User: I have two sequences, a target and a nanobody meant to bind it.
Target, a DUF2218 domain-containing protein from Alphaproteobacteria: MSTIAAKVATPNGGKYVRQVCKHWSHKFEVEVEGDTGKVHFPSAVTTMAGDEEGIAIEITGEDKATLERLTEVVANHIDRFAFREGSLNYEWSWQ
Starting nanobody: QVQLQESGGGLVQAGGSLRLSCAASEHTGFALALGWFRQAPGKEREFVAAIKWISGKTYYADSVKGRFTISRDNAKRTQYLQMSSLKPEDTAVYYCAASTRSGSVTSPENYNYWGQGTQVTVSS

The predicted pose of the binder on its target:
């Protein structure tokens, strides 16, 4: 089991987490509590939490190559909801 | 299910120090804020300290500023309250708490997970 994580600065973190979790609830098992969520992908689980300071993201799974690909998937989906504020800065790091 | 467990309470003389710990039962990225509250006999539960998970910003009640320090260890998913220069007025049951919502860190109603509490007694 490996974990890759990022923190992203944005004043709209809670909103984006709720929007992304709602979007993914049509495809995957999603657990939501307040401004936090957990998305069960076939080979990994991602958790997201958002507030007025930003978004914290963790992706956990067994295959590092899959996790690296999922970082792009997660970032691209958040970016769709964040299109009006320009680019968000994702600094992914292995835990 | 997130469960919080405090440890480190006890009896200490005035001027002494204690370190409280609060561990979460599961690895989750759910908490947005971690906090400490305390309740003395015959008084209302009051805010002590909090840390926001994402920014790392810390908040303290005026009565403890400069004496208490809240911190966290991300790898262990544990928060700590280092208490120094303890006074008899600090005697209380101390509760750790976690929130999954944006909002005021000083408001107990914003926290949806609570520990069982640990007694701190400061003798003269």
């Amino acid at each position: 089991m490996s974990t890759i994580a990022a923190k992203v600065a944005t004043p709209n973190g809670g909103k984006y987490v709720r929007q992304v979790c709602k979007h993914w609830s049509h495809k995957f098992e999603v657990e939501v509590e307040g401004d936090t969520g957990k998305v069960h992908f076939p080979s990994a689980v991602t958790t997201m939490a958002g507030d007025e300071e930003g978004i914290a993201i963790e992706i956990t799974g067994e295959d590092k190559a899959t996790l690296e690909r999922l970082t792009e998937v997660v970032a691209n989906h958040i970016d769709r909801f964040a299109f009006r504020e320009g680019s968000l800065n994702y600094e992914w790091s292995w835990q | 299910q997130v469960q919080l467990q405090e440890s480190g309470g006890g009896l200490v003389q005035a001027g002494g120090s204690l370190r409280l710990s609060c561990a979460a039962s599961e690895h989750t990225g759910f908490a947005l804020a971690l906090g400490w509250f305390r309740q003395a006999p015959g008084k209302e539960r009051e805010f002590v300290a909090a840390i926001k998970w994402i920014s790392g910003k810390t908040y303290y009640a005026d009565s403890v500023k400069g004496r208490f320090t809240i911190s966290r260890d991300n790898a262990k998913r544990t928060q700590y309250l280092q208490m120094s220069s303890l006074k008899p007025e600090d005697t209380a049951v101390y509760y750790c708490a976690a929130s999954t919502r944006s909002g005021s860190v000083t408001s107990p109603e914003n926290y949806n997970y609570w520990g069982q509490g640990t007694q701190v007694t400061v003798s003269s």
Where do they meet?

Advisor: On a face of the target built mostly from strands: Lys7, Glu33, Thr36, Lys38, Thr47 to Asp51, Gly54 to Glu58 and Thr60, with loop residues Gly34, Asp35, Glu52, Glu53 and Gln95. It mixes many acids, a few lysines and a nonpolar patch around Ala49, Ile55 and Ala56. Everything said here about structure or binding is computed; nothing has been measured.

User: How does the starting nanobody hold on?

Advisor: In the model, Leu32 in CDR1 rests against target Thr36, Ala49, Gly50 and Asp51. In CDR2, Ile54 covers Gly50, Asp51 and Gly54 to Ala56, while Lys52 and Lys57 form salt bridges with Glu52 and Glu53. The backbones of Trp53 and Ile54 hydrogen-bond to Lys7. In CDR3, Thr100 and Ser102 engage Asp35, and Asn112 and Tyr113 hydrogen-bond to Glu33. Nanobody numbering simply counts along the chain. Each round mutates the reference, meaning the best design so far.

User: Round 1 combines Trp53Asn and Ser55Lys in CDR2 with Asn112His in CDR3. What happens?

Advisor: The trio is predicted to be beneficial, and becomes the reference. Asn53 keeps the backbone hydrogen bond to target Lys7 and adds one from its side chain. Lys55 still lies against Glu53, and its backbone now bonds to it. His112 keeps the hydrogen bond to Glu33 and also packs there. A likely reason is that the new side chains suit charged neighbors better, though the three changes can't be separated.

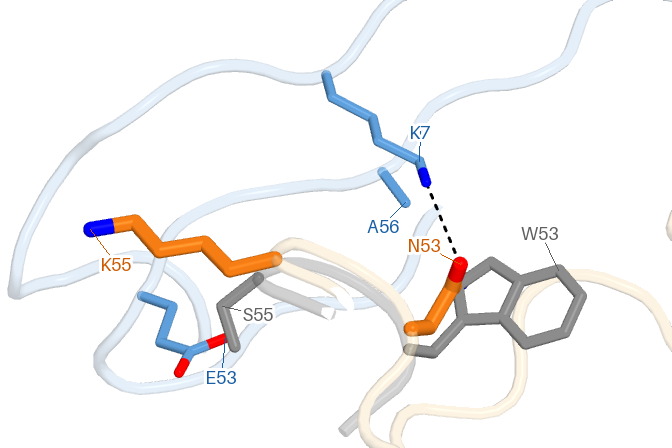
Trp53Asn and Ser55Lys beside target Lys7, Glu53 and Ala56, with the old side chains gray, the new ones orange and the target's residues blue. Throughout, dashed lines are the polar contacts of just the one model drawn; the discussion ignores those that don't recur across predictions.

User: Round 2 takes Phe30Leu and Ala31Gly in CDR1, plus Lys57Arg in CDR2. Is the reference improved?

Advisor: No real change: the set is predicted to be neutral, so the reference stays. Phe30 rests on target Thr47, and Leu30 loses that steady contact. Gly31 only grazes Ala49. Position 57 touches nothing steadily in the reference, with lysine or with arginine. Presumably these side chains contribute little in this setting.

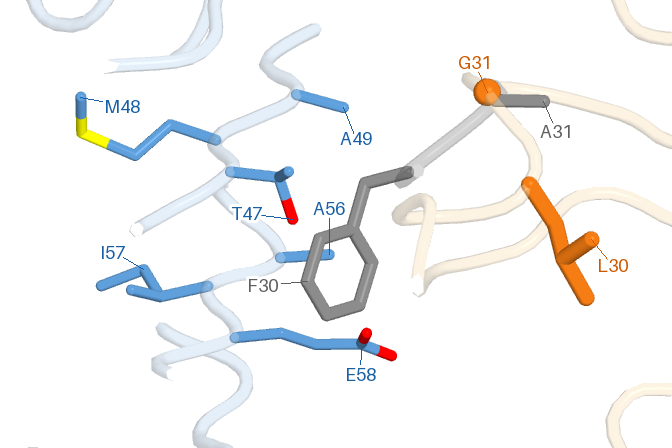
Phe30Leu and Ala31Gly near target Thr47, Met48, Ala49, Ala56, Ile57 and Glu58.

User: Round 3 is Phe30Val in CDR1, Ile54Tyr in CDR2 and Gly103Leu in CDR3. How does it fare?

Advisor: This combination is predicted to be strongly deleterious, and the reference is kept. Ile54 sits against target Glu53, Gly54 and Ile55, and Phe30 against Thr47; Gly103 has no steady contact. The model finds no reliable placement for the variant, so its new contacts can't be read. Tyrosine's larger, more polar side chain may fit poorly where isoleucine sat, but the blame could lie with any of the three.

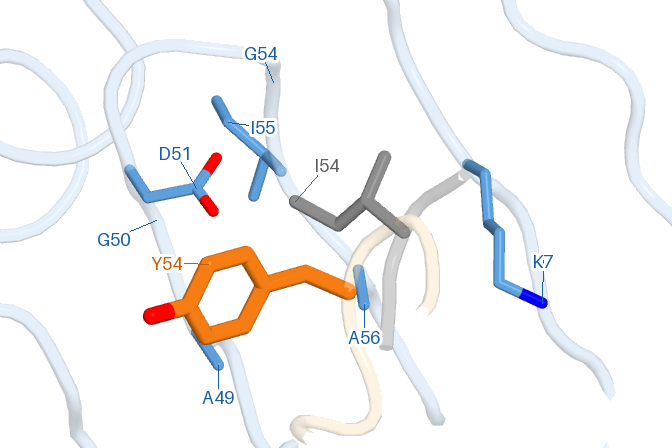
Ile54Tyr near target Lys7, Ala49, Gly50, Asp51, Gly54, Ile55 and Ala56.

User: Round 4 pairs Leu32Phe in CDR1 with Ser102Ala and His112Asp in CDR3. What is the verdict?

Advisor: Strongly deleterious, by prediction, so nothing is carried forward. Leu32 lies on target Ala49, Gly50 and Asp51, Ser102 hydrogen-bonds to Asp35, and His112 hydrogen-bonds to Glu33. No trustworthy arrangement emerges for the variant. The plainest suspect is Asp112, which would set a negative charge opposite the negative Glu33, although the other two changes may matter as well.

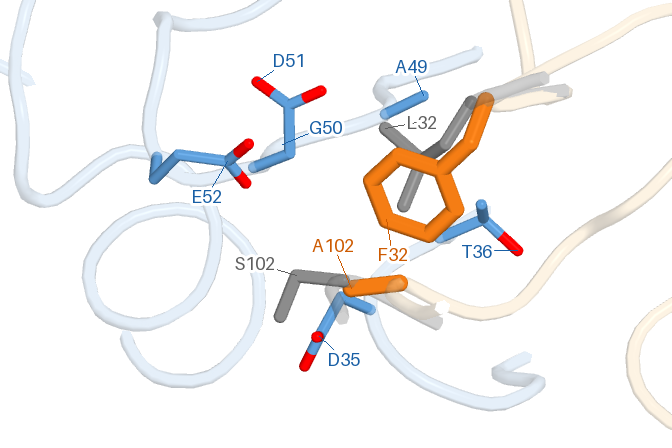
Leu32Phe and Ser102Ala near target Asp35, Thr36, Ala49, Gly50, Asp51 and Glu52.

User: Round 5 has Lys52Gln in CDR2, with Arg101Lys and Ser102Asn in CDR3. Does it help?

Advisor: It is predicted to be strongly deleterious; the reference stands. Lys52 forms salt bridges with target Asp51, Glu52 and Glu53, and neutral Gln52 has no steady contact. Lys101 loses Arg101's light touch on Gly34 and Asp35. Asn102 keeps a hydrogen bond to Asp35 but not the one from the backbone. Ile54 gains contact with Gly50 and Ala56, evidently not enough to compensate. Losing a positive charge among three acids may be part of the cause.

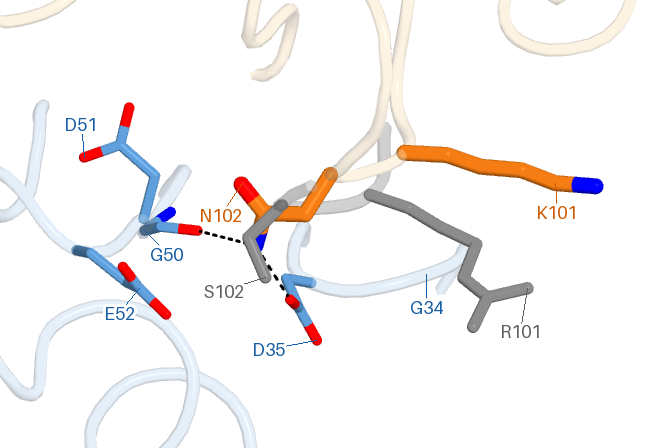
Ser102Asn and Arg101Lys near target Gly34, Asp35, Gly50, Asp51 and Glu52.

User: Round 6 changes Leu32Tyr in CDR1, and Asn53Phe and Ile54Leu in CDR2. What do the predictions say?

Advisor: They call it strongly deleterious, and the reference is unchanged. Leu32 covers target Ala49, Gly50 and Asp51; Asn53 makes two hydrogen bonds to Lys7; Ile54 rests on Glu53, Gly54 and Ile55. The variant's position on the target is too uncertain to compare contact by contact. Phe53 can't replace the side-chain hydrogen bond, which may contribute, but three contact positions changed together.

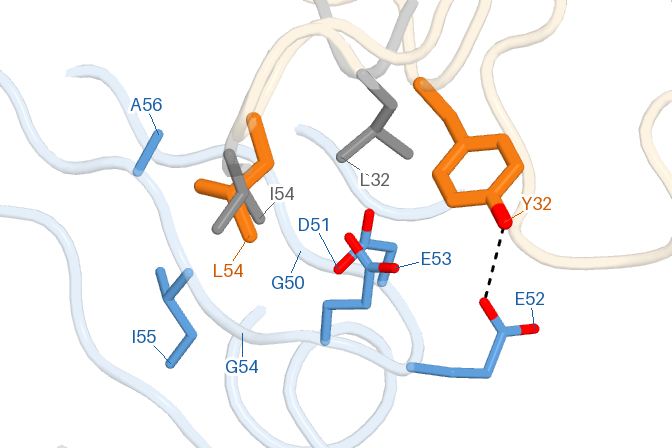
Ile54Leu and Leu32Tyr near target Gly50, Asp51, Glu52, Glu53, Gly54, Ile55 and Ala56.

User: Round 7 uses Phe30Val in CDR1, Lys52Gly in CDR2 and His112Tyr in CDR3. Where does that land?

Advisor: Close to level: the mutations are predicted to be neutral, and the reference remains. Gly52 gives up all of Lys52's salt bridges with target Asp51, Glu52 and Glu53. Tyr112 still packs on Glu33 but loses the hydrogen bond. Against that, Val30 reaches Thr47, Ala49, Ala56 and Glu58, and framework Arg77 gains a salt bridge with Glu58. The gains may offset the losses. Lys52's charge therefore looks useful rather than indispensable, and its loss alone may not explain round 5.

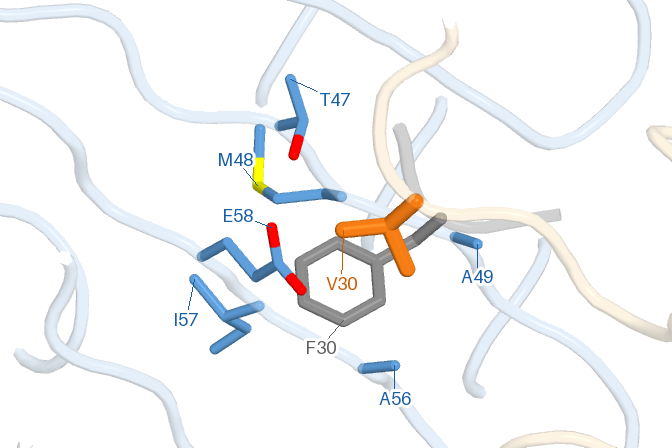
Phe30Val near target Thr47, Met48, Ala49, Ala56, Ile57 and Glu58.

User: Round 8 brings His27Val and Leu32Phe in CDR1, with Lys52Leu in CDR2. What is the effect?

Advisor: A strongly deleterious one is predicted, leaving the reference in place. His27 hydrogen-bonds to target Glu58, Leu32 packs on Ala49, Gly50 and Asp51, and Lys52 bridges Asp51, Glu52 and Glu53. The variant has no dependable modelled contacts. Val27 and Leu52 put nonpolar side chains where polar or charged ones met acids, a plausible handicap, but Leu32Phe is also present and the effects can't be divided.

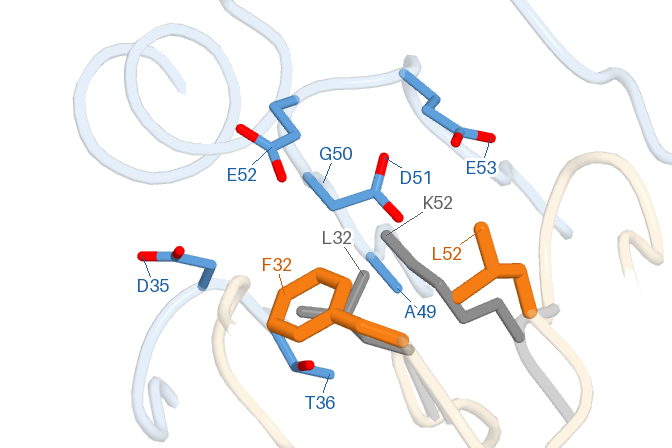
Leu32Phe and Lys52Leu near target Asp35, Thr36, Ala49, Gly50, Asp51, Glu52 and Glu53.

User: Round 9 is Leu32Arg in CDR1, Asn53Glu in CDR2 and Arg101Asn in CDR3. Better or worse?

Advisor: Far worse: the set is predicted to be strongly deleterious, and is dropped. Leu32 sits on target Ala49, Gly50 and Asp51, Asn53 hydrogen-bonds to Lys7, and Arg101 brushes Gly34 and Asp35. The model cannot place the variant with confidence. One possible reason is that Arg32 puts a charge where leucine made nonpolar contact; Glu53, facing a lysine, is harder to fault on charge alone.

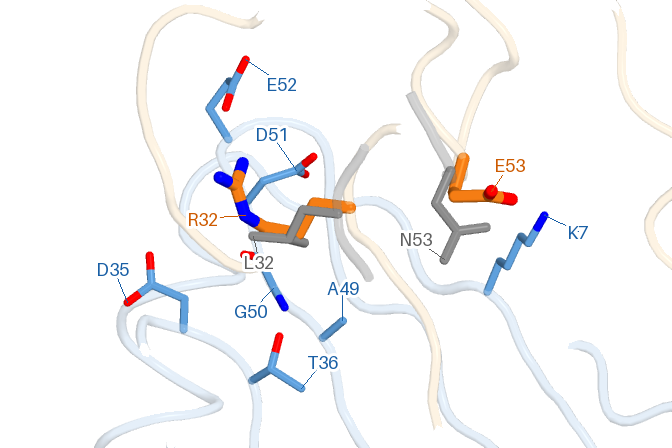
Leu32Arg and Asn53Glu near target Lys7, Asp35, Thr36, Ala49, Gly50, Asp51 and Glu52.

User: Round 10 joins Gly29Phe and Phe30Leu in CDR1 with Ser102Pro in CDR3. What comes of it?

Advisor: These mutations are predicted to be beneficial, and all three enter the reference. Gly29 only grazes target Thr47, whereas Phe29 lies against Glu31, Val32, Glu33, Thr36 and Gly37. Leu30 extends from Thr47 to Met48, Ala56, Ile57 and Glu58. Pro102 loses both hydrogen bonds to Asp35 but still packs on Asp35 and Asp51. His27 lets go of Glu58, while Arg77 forms a salt bridge with it. The broader CDR1 contact probably helps, though no single mutation can claim the gain.

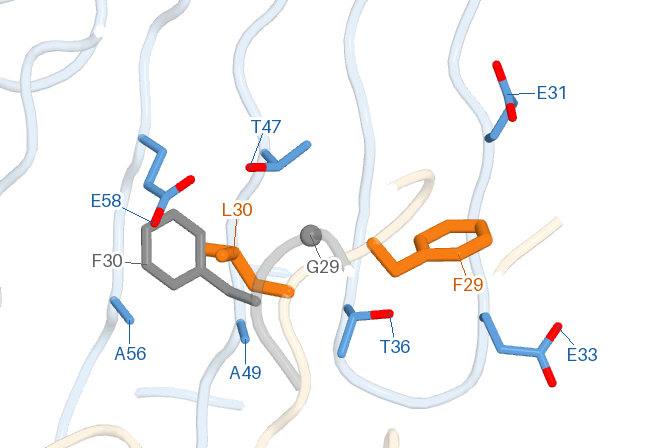
Phe30Leu and Gly29Phe near target Glu31, Glu33, Thr36, Thr47, Ala49, Ala56 and Glu58.

User: Round 11 makes Ala31Gly in CDR1, Lys57Arg in CDR2 and His112Arg in CDR3. How does this compare?

Advisor: Favorably: the combination is predicted to be beneficial and is carried forward. Arg112 still packs on target Glu33 and now forms a salt bridge with it. Arg101 also settles against Gly34. Gly31 merely grazes Ala49, as alanine did, and Arg57 has no steady contact. Opposite charges at Arg112 and Glu33 are the likeliest reason. The first two mutations also appeared in the neutral round 2, which points the same way without proving it.

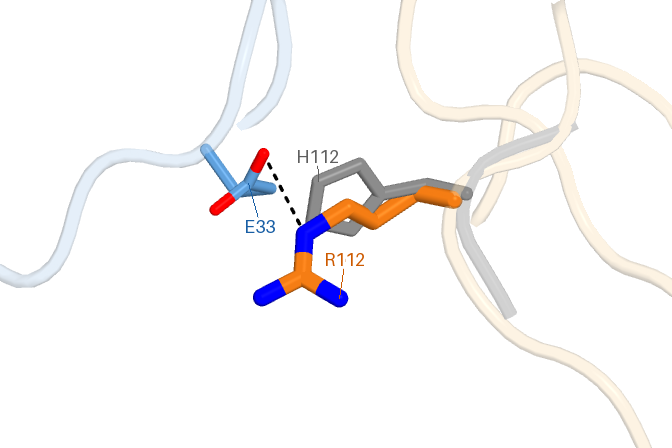
His112Arg facing target Glu33.

User: Round 12 tries Asn53Glu in CDR2, with Thr100Arg and Arg101Tyr in CDR3. What is predicted?

Advisor: A strongly deleterious result, so the reference holds. Glu53 does gain a salt bridge with target Lys7, and another with the nanobody's own Arg57. But Arg100 loses all of Thr100's contacts: packing on Glu33 and Thr36, and a backbone-to-backbone hydrogen bond with Asp35. Tyr101 moves from Gly34 to Glu33, Ile54 loses Ala56, and Pro102 loses Asp51. The larger, charged side chain at 100 may disturb CDR3 more than the new salt bridge repays.

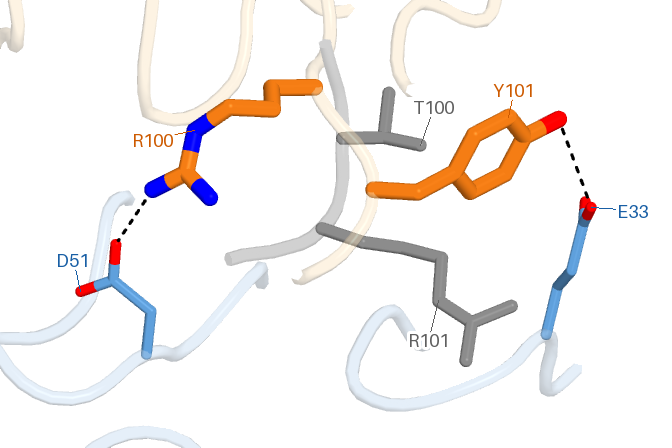
Thr100Arg and Arg101Tyr near target Glu33 and Asp51, with the old binder laid onto the new pose.

User: Round 13 consists of Glu26Arg in CDR1, Lys52Arg in CDR2 and Thr100Ile in CDR3. Does it gain anything?

Advisor: It is predicted to be deleterious, though less severely than round 12, and the reference stays. Arg52 keeps the salt bridges with target Asp51, Glu52 and Glu53, and Ile100 keeps threonine's contacts. Glu26 lightly touches Lys38; Arg26 does not. Elsewhere Thr28 leaves Thr60 and Arg112 no longer packs on Glu33. Swapping a negative charge for a positive one near Lys38 may hurt, but the contacts only partly account for the drop.

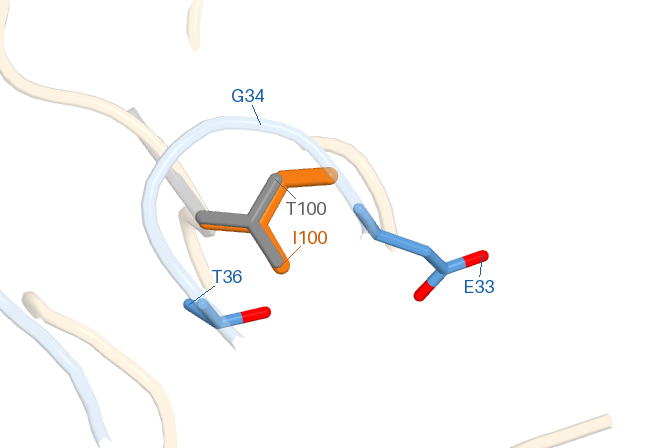
Thr100Ile near target Glu33, Gly34 and Thr36.

User: Round 14 introduces Ile54Glu and Lys55Asn in CDR2, and Arg101His in CDR3. What follows?

Advisor: The prediction is strongly deleterious, and the reference is retained. Ile54 packs on target Glu53, Gly54, Ile55 and Ala56, Lys55 on Glu53, and Arg101 on Gly34. For the variant, no interface can be read with confidence. Glu54 would bring a negative charge close to acidic Glu53 and into a partly nonpolar patch, which is a sensible suspect among the three.

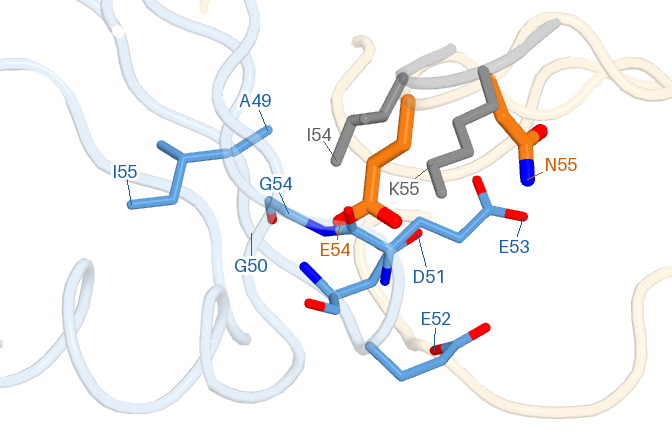
Ile54Glu and Lys55Asn near target Ala49 to Ile55, with the variant laid onto the earlier design's pose.

User: Round 15 applies Leu34Met in CDR1, Lys52Arg in CDR2 and Pro102Arg in CDR3. What changes?

Advisor: Little overall: the set is predicted to be neutral, and the reference is kept. Arg102 gains a salt bridge and a backbone hydrogen bond to target Asp35, but comes near the target's positive Arg18. Arg52 preserves lysine's salt bridges, and position 34 has no steady contact either way. Arg101 loses Gly34 and Tyr113 loses Glu33. Attraction to Asp35 may be offset by those losses and by the nearby like charge.

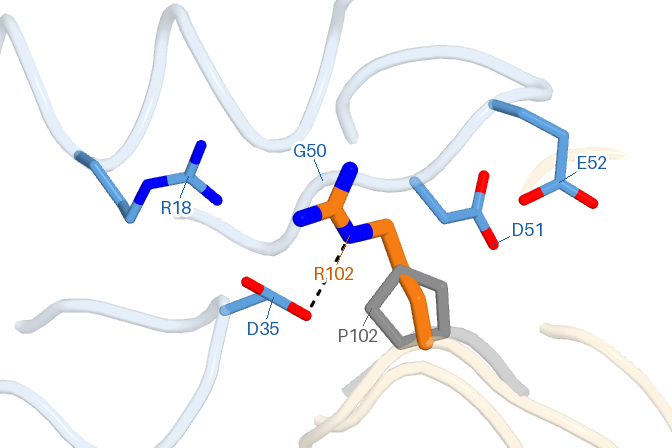
Pro102Arg near target Arg18, Asp35, Gly50, Asp51 and Glu52.

User: Round 16 includes Ile54Ala in CDR2, with Thr100Asn and Pro102Trp in CDR3. How does it do?

Advisor: Poorly: it is predicted to be strongly deleterious, and the reference does not move. Ile54 covers target Glu53 to Ala56, Thr100 contacts Glu33, Thr36 and Asp35, and Pro102 lies on Asp35 and Asp51. The variant's modelled placement is unreliable. Ala54 offers much less nonpolar surface than isoleucine, a reasonable partial cause, while bulky Trp102 and Asn100 remain possible contributors.

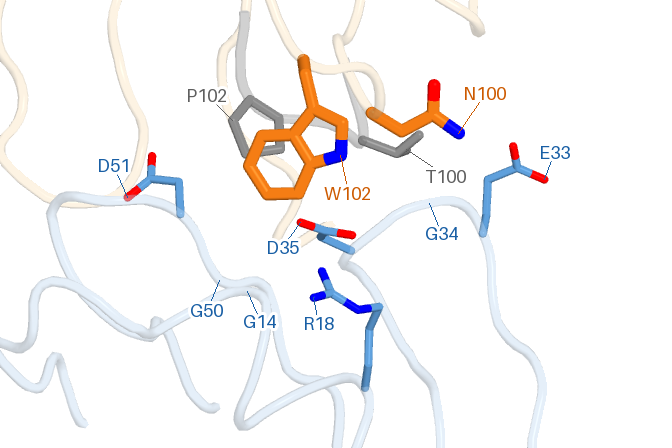
Pro102Trp and Thr100Asn near target Gly14, Arg18, Glu33, Gly34, Asp35, Gly50 and Asp51, with the variant laid onto the earlier design's pose.

User: Round 17 combines Gly31Leu in CDR1 with Arg101Lys and Tyr113Arg in CDR3. What is the outcome?

Advisor: Deleterious, the predictions say, so the reference survives. Arg113 exchanges tyrosine's packing on target Glu33 for a salt bridge. Lys101 only skims Gly34 and Asp35, and Leu31 touches Ala49 no more firmly than glycine did. Leu30 gains Ile57, Ile54 gains Gly50, and Arg57 bridges Glu53, while Thr28 loses Thr60. With so many gains, the contacts don't clearly explain the decline.

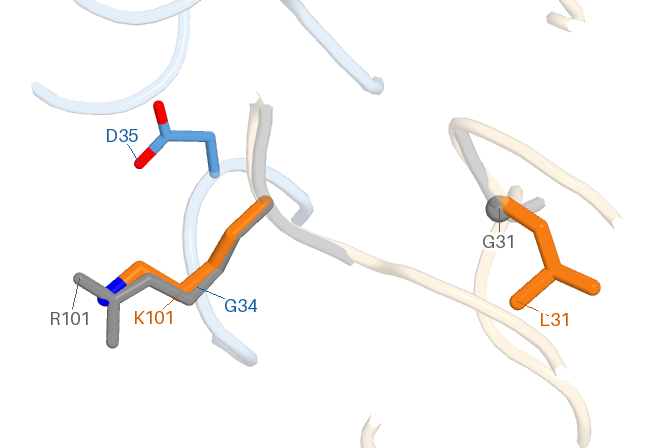
Arg101Lys and Gly31Leu, with target Gly34 and Asp35 drawn.

User: Round 18 tests Thr28Glu and Leu32Gln in CDR1, plus Thr100Asn in CDR3. Where does it end up?

Advisor: Well below the reference, which stays: the mutations are predicted to be strongly deleterious. Gln32 hydrogen-bonds to the backbone of target Asp35 and Gly50, but keeps only Asp51 of leucine's packing. Glu28 loses threonine's hydrogen bond to Lys38 and its contact with Thr60. Asn100 keeps Glu33 and the backbone bond to Asp35 but gives up Thr36, and Tyr113 leaves Glu33. The lost nonpolar contact at 32 may outweigh its new hydrogen bonds.

User: Round 19 contains Leu30Ile and Gly31Tyr in CDR1, with Tyr113Arg in CDR3. Does the reference change?

Advisor: It does not; the trio is predicted to be neutral. Ile30 keeps a similar nonpolar contact, adding target Thr36 and losing Glu58. Tyr31 still only grazes Ala49. Arg113 forms a salt bridge with Glu33, but Arg112 loses its own, along with its packing there. One salt bridge seems simply to replace another, which would fit a level result.

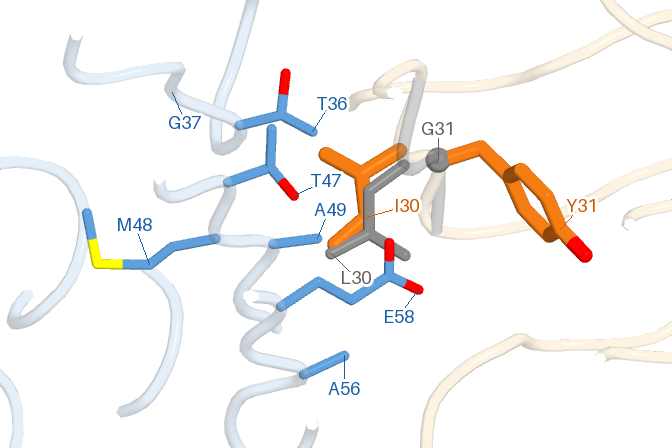
Leu30Ile and Gly31Tyr near target Thr36, Gly37, Thr47, Met48, Ala49, Ala56 and Glu58.

User: Which design is best overall?

Advisor: The reference set in round 11. Compared with the start, it is predicted to be strongly beneficial, with a confident modelled interface. It carries Gly29Phe, Phe30Leu, Ala31Gly, Trp53Asn, Ser55Lys, Lys57Arg, Ser102Pro and, across two rounds, Asn112Arg.
Best design: QVQLQESGGGLVQAGGSLRLSCAASEHTFLGLALGWFRQAPGKEREFVAAIKNIKGRTYYADSVKGRFTISRDNAKRTQYLQMSSLKPEDTAVYYCAASTRPGSVTSPENYRYWGQGTQVTVSS

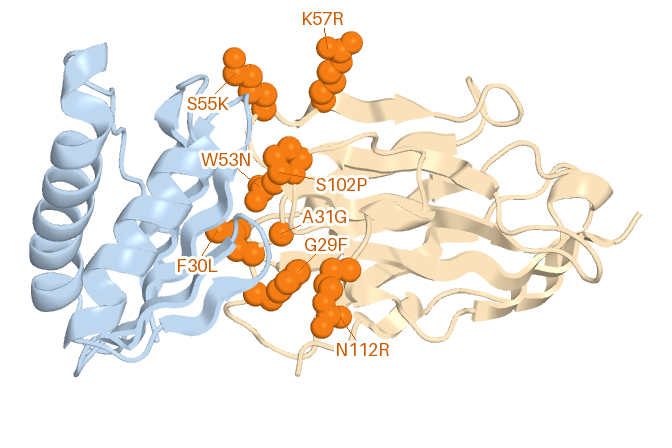
The whole final complex, with the target pale blue, the nanobody pale orange and the side chains that differ from the start shown as orange spheres.

User: So what does this target want from a binder?

Advisor: The predictions favor nonpolar side chains at 32 and 54, against the patch from target Ala49 to Ala56. Leucine and isoleucine serve there, and every round that replaced either was strongly deleterious, though never with that change alone. Position 30 is more forgiving: leucine, isoleucine and valine each appear in a neutral or beneficial round. Phe29 arrived with a gain but was never isolated.

Positive charge suits the acids. Arg112 facing Glu33 is the clearest case, and Asp112 appeared in a strongly deleterious round. Lys55 sits well by Glu53. Lysine or arginine at 52 meets Asp51, Glu52 and Glu53, yet glycine was tolerated in one combination, so that charge isn't essential.

Asn53 suits Lys7; phenylalanine and glutamate there came only with losses, even when glutamate made a salt bridge. Keep Thr100, since arginine, asparagine and isoleucine all came with declines, and prefer Arg101, whose replacements did too. Proline fits at 102 and arginine was tolerated, while alanine, asparagine and tryptophan appeared only in strongly deleterious sets. Tyr113 can stay, because arginine there brought no gain.

What to avoid is negative charge near Glu33 or Glu53, polar or charged replacements at 32 and 54, and the assumption that one new salt bridge will pay for lost packing. Most rounds changed three residues together, so these are leanings, best checked one mutation at a time.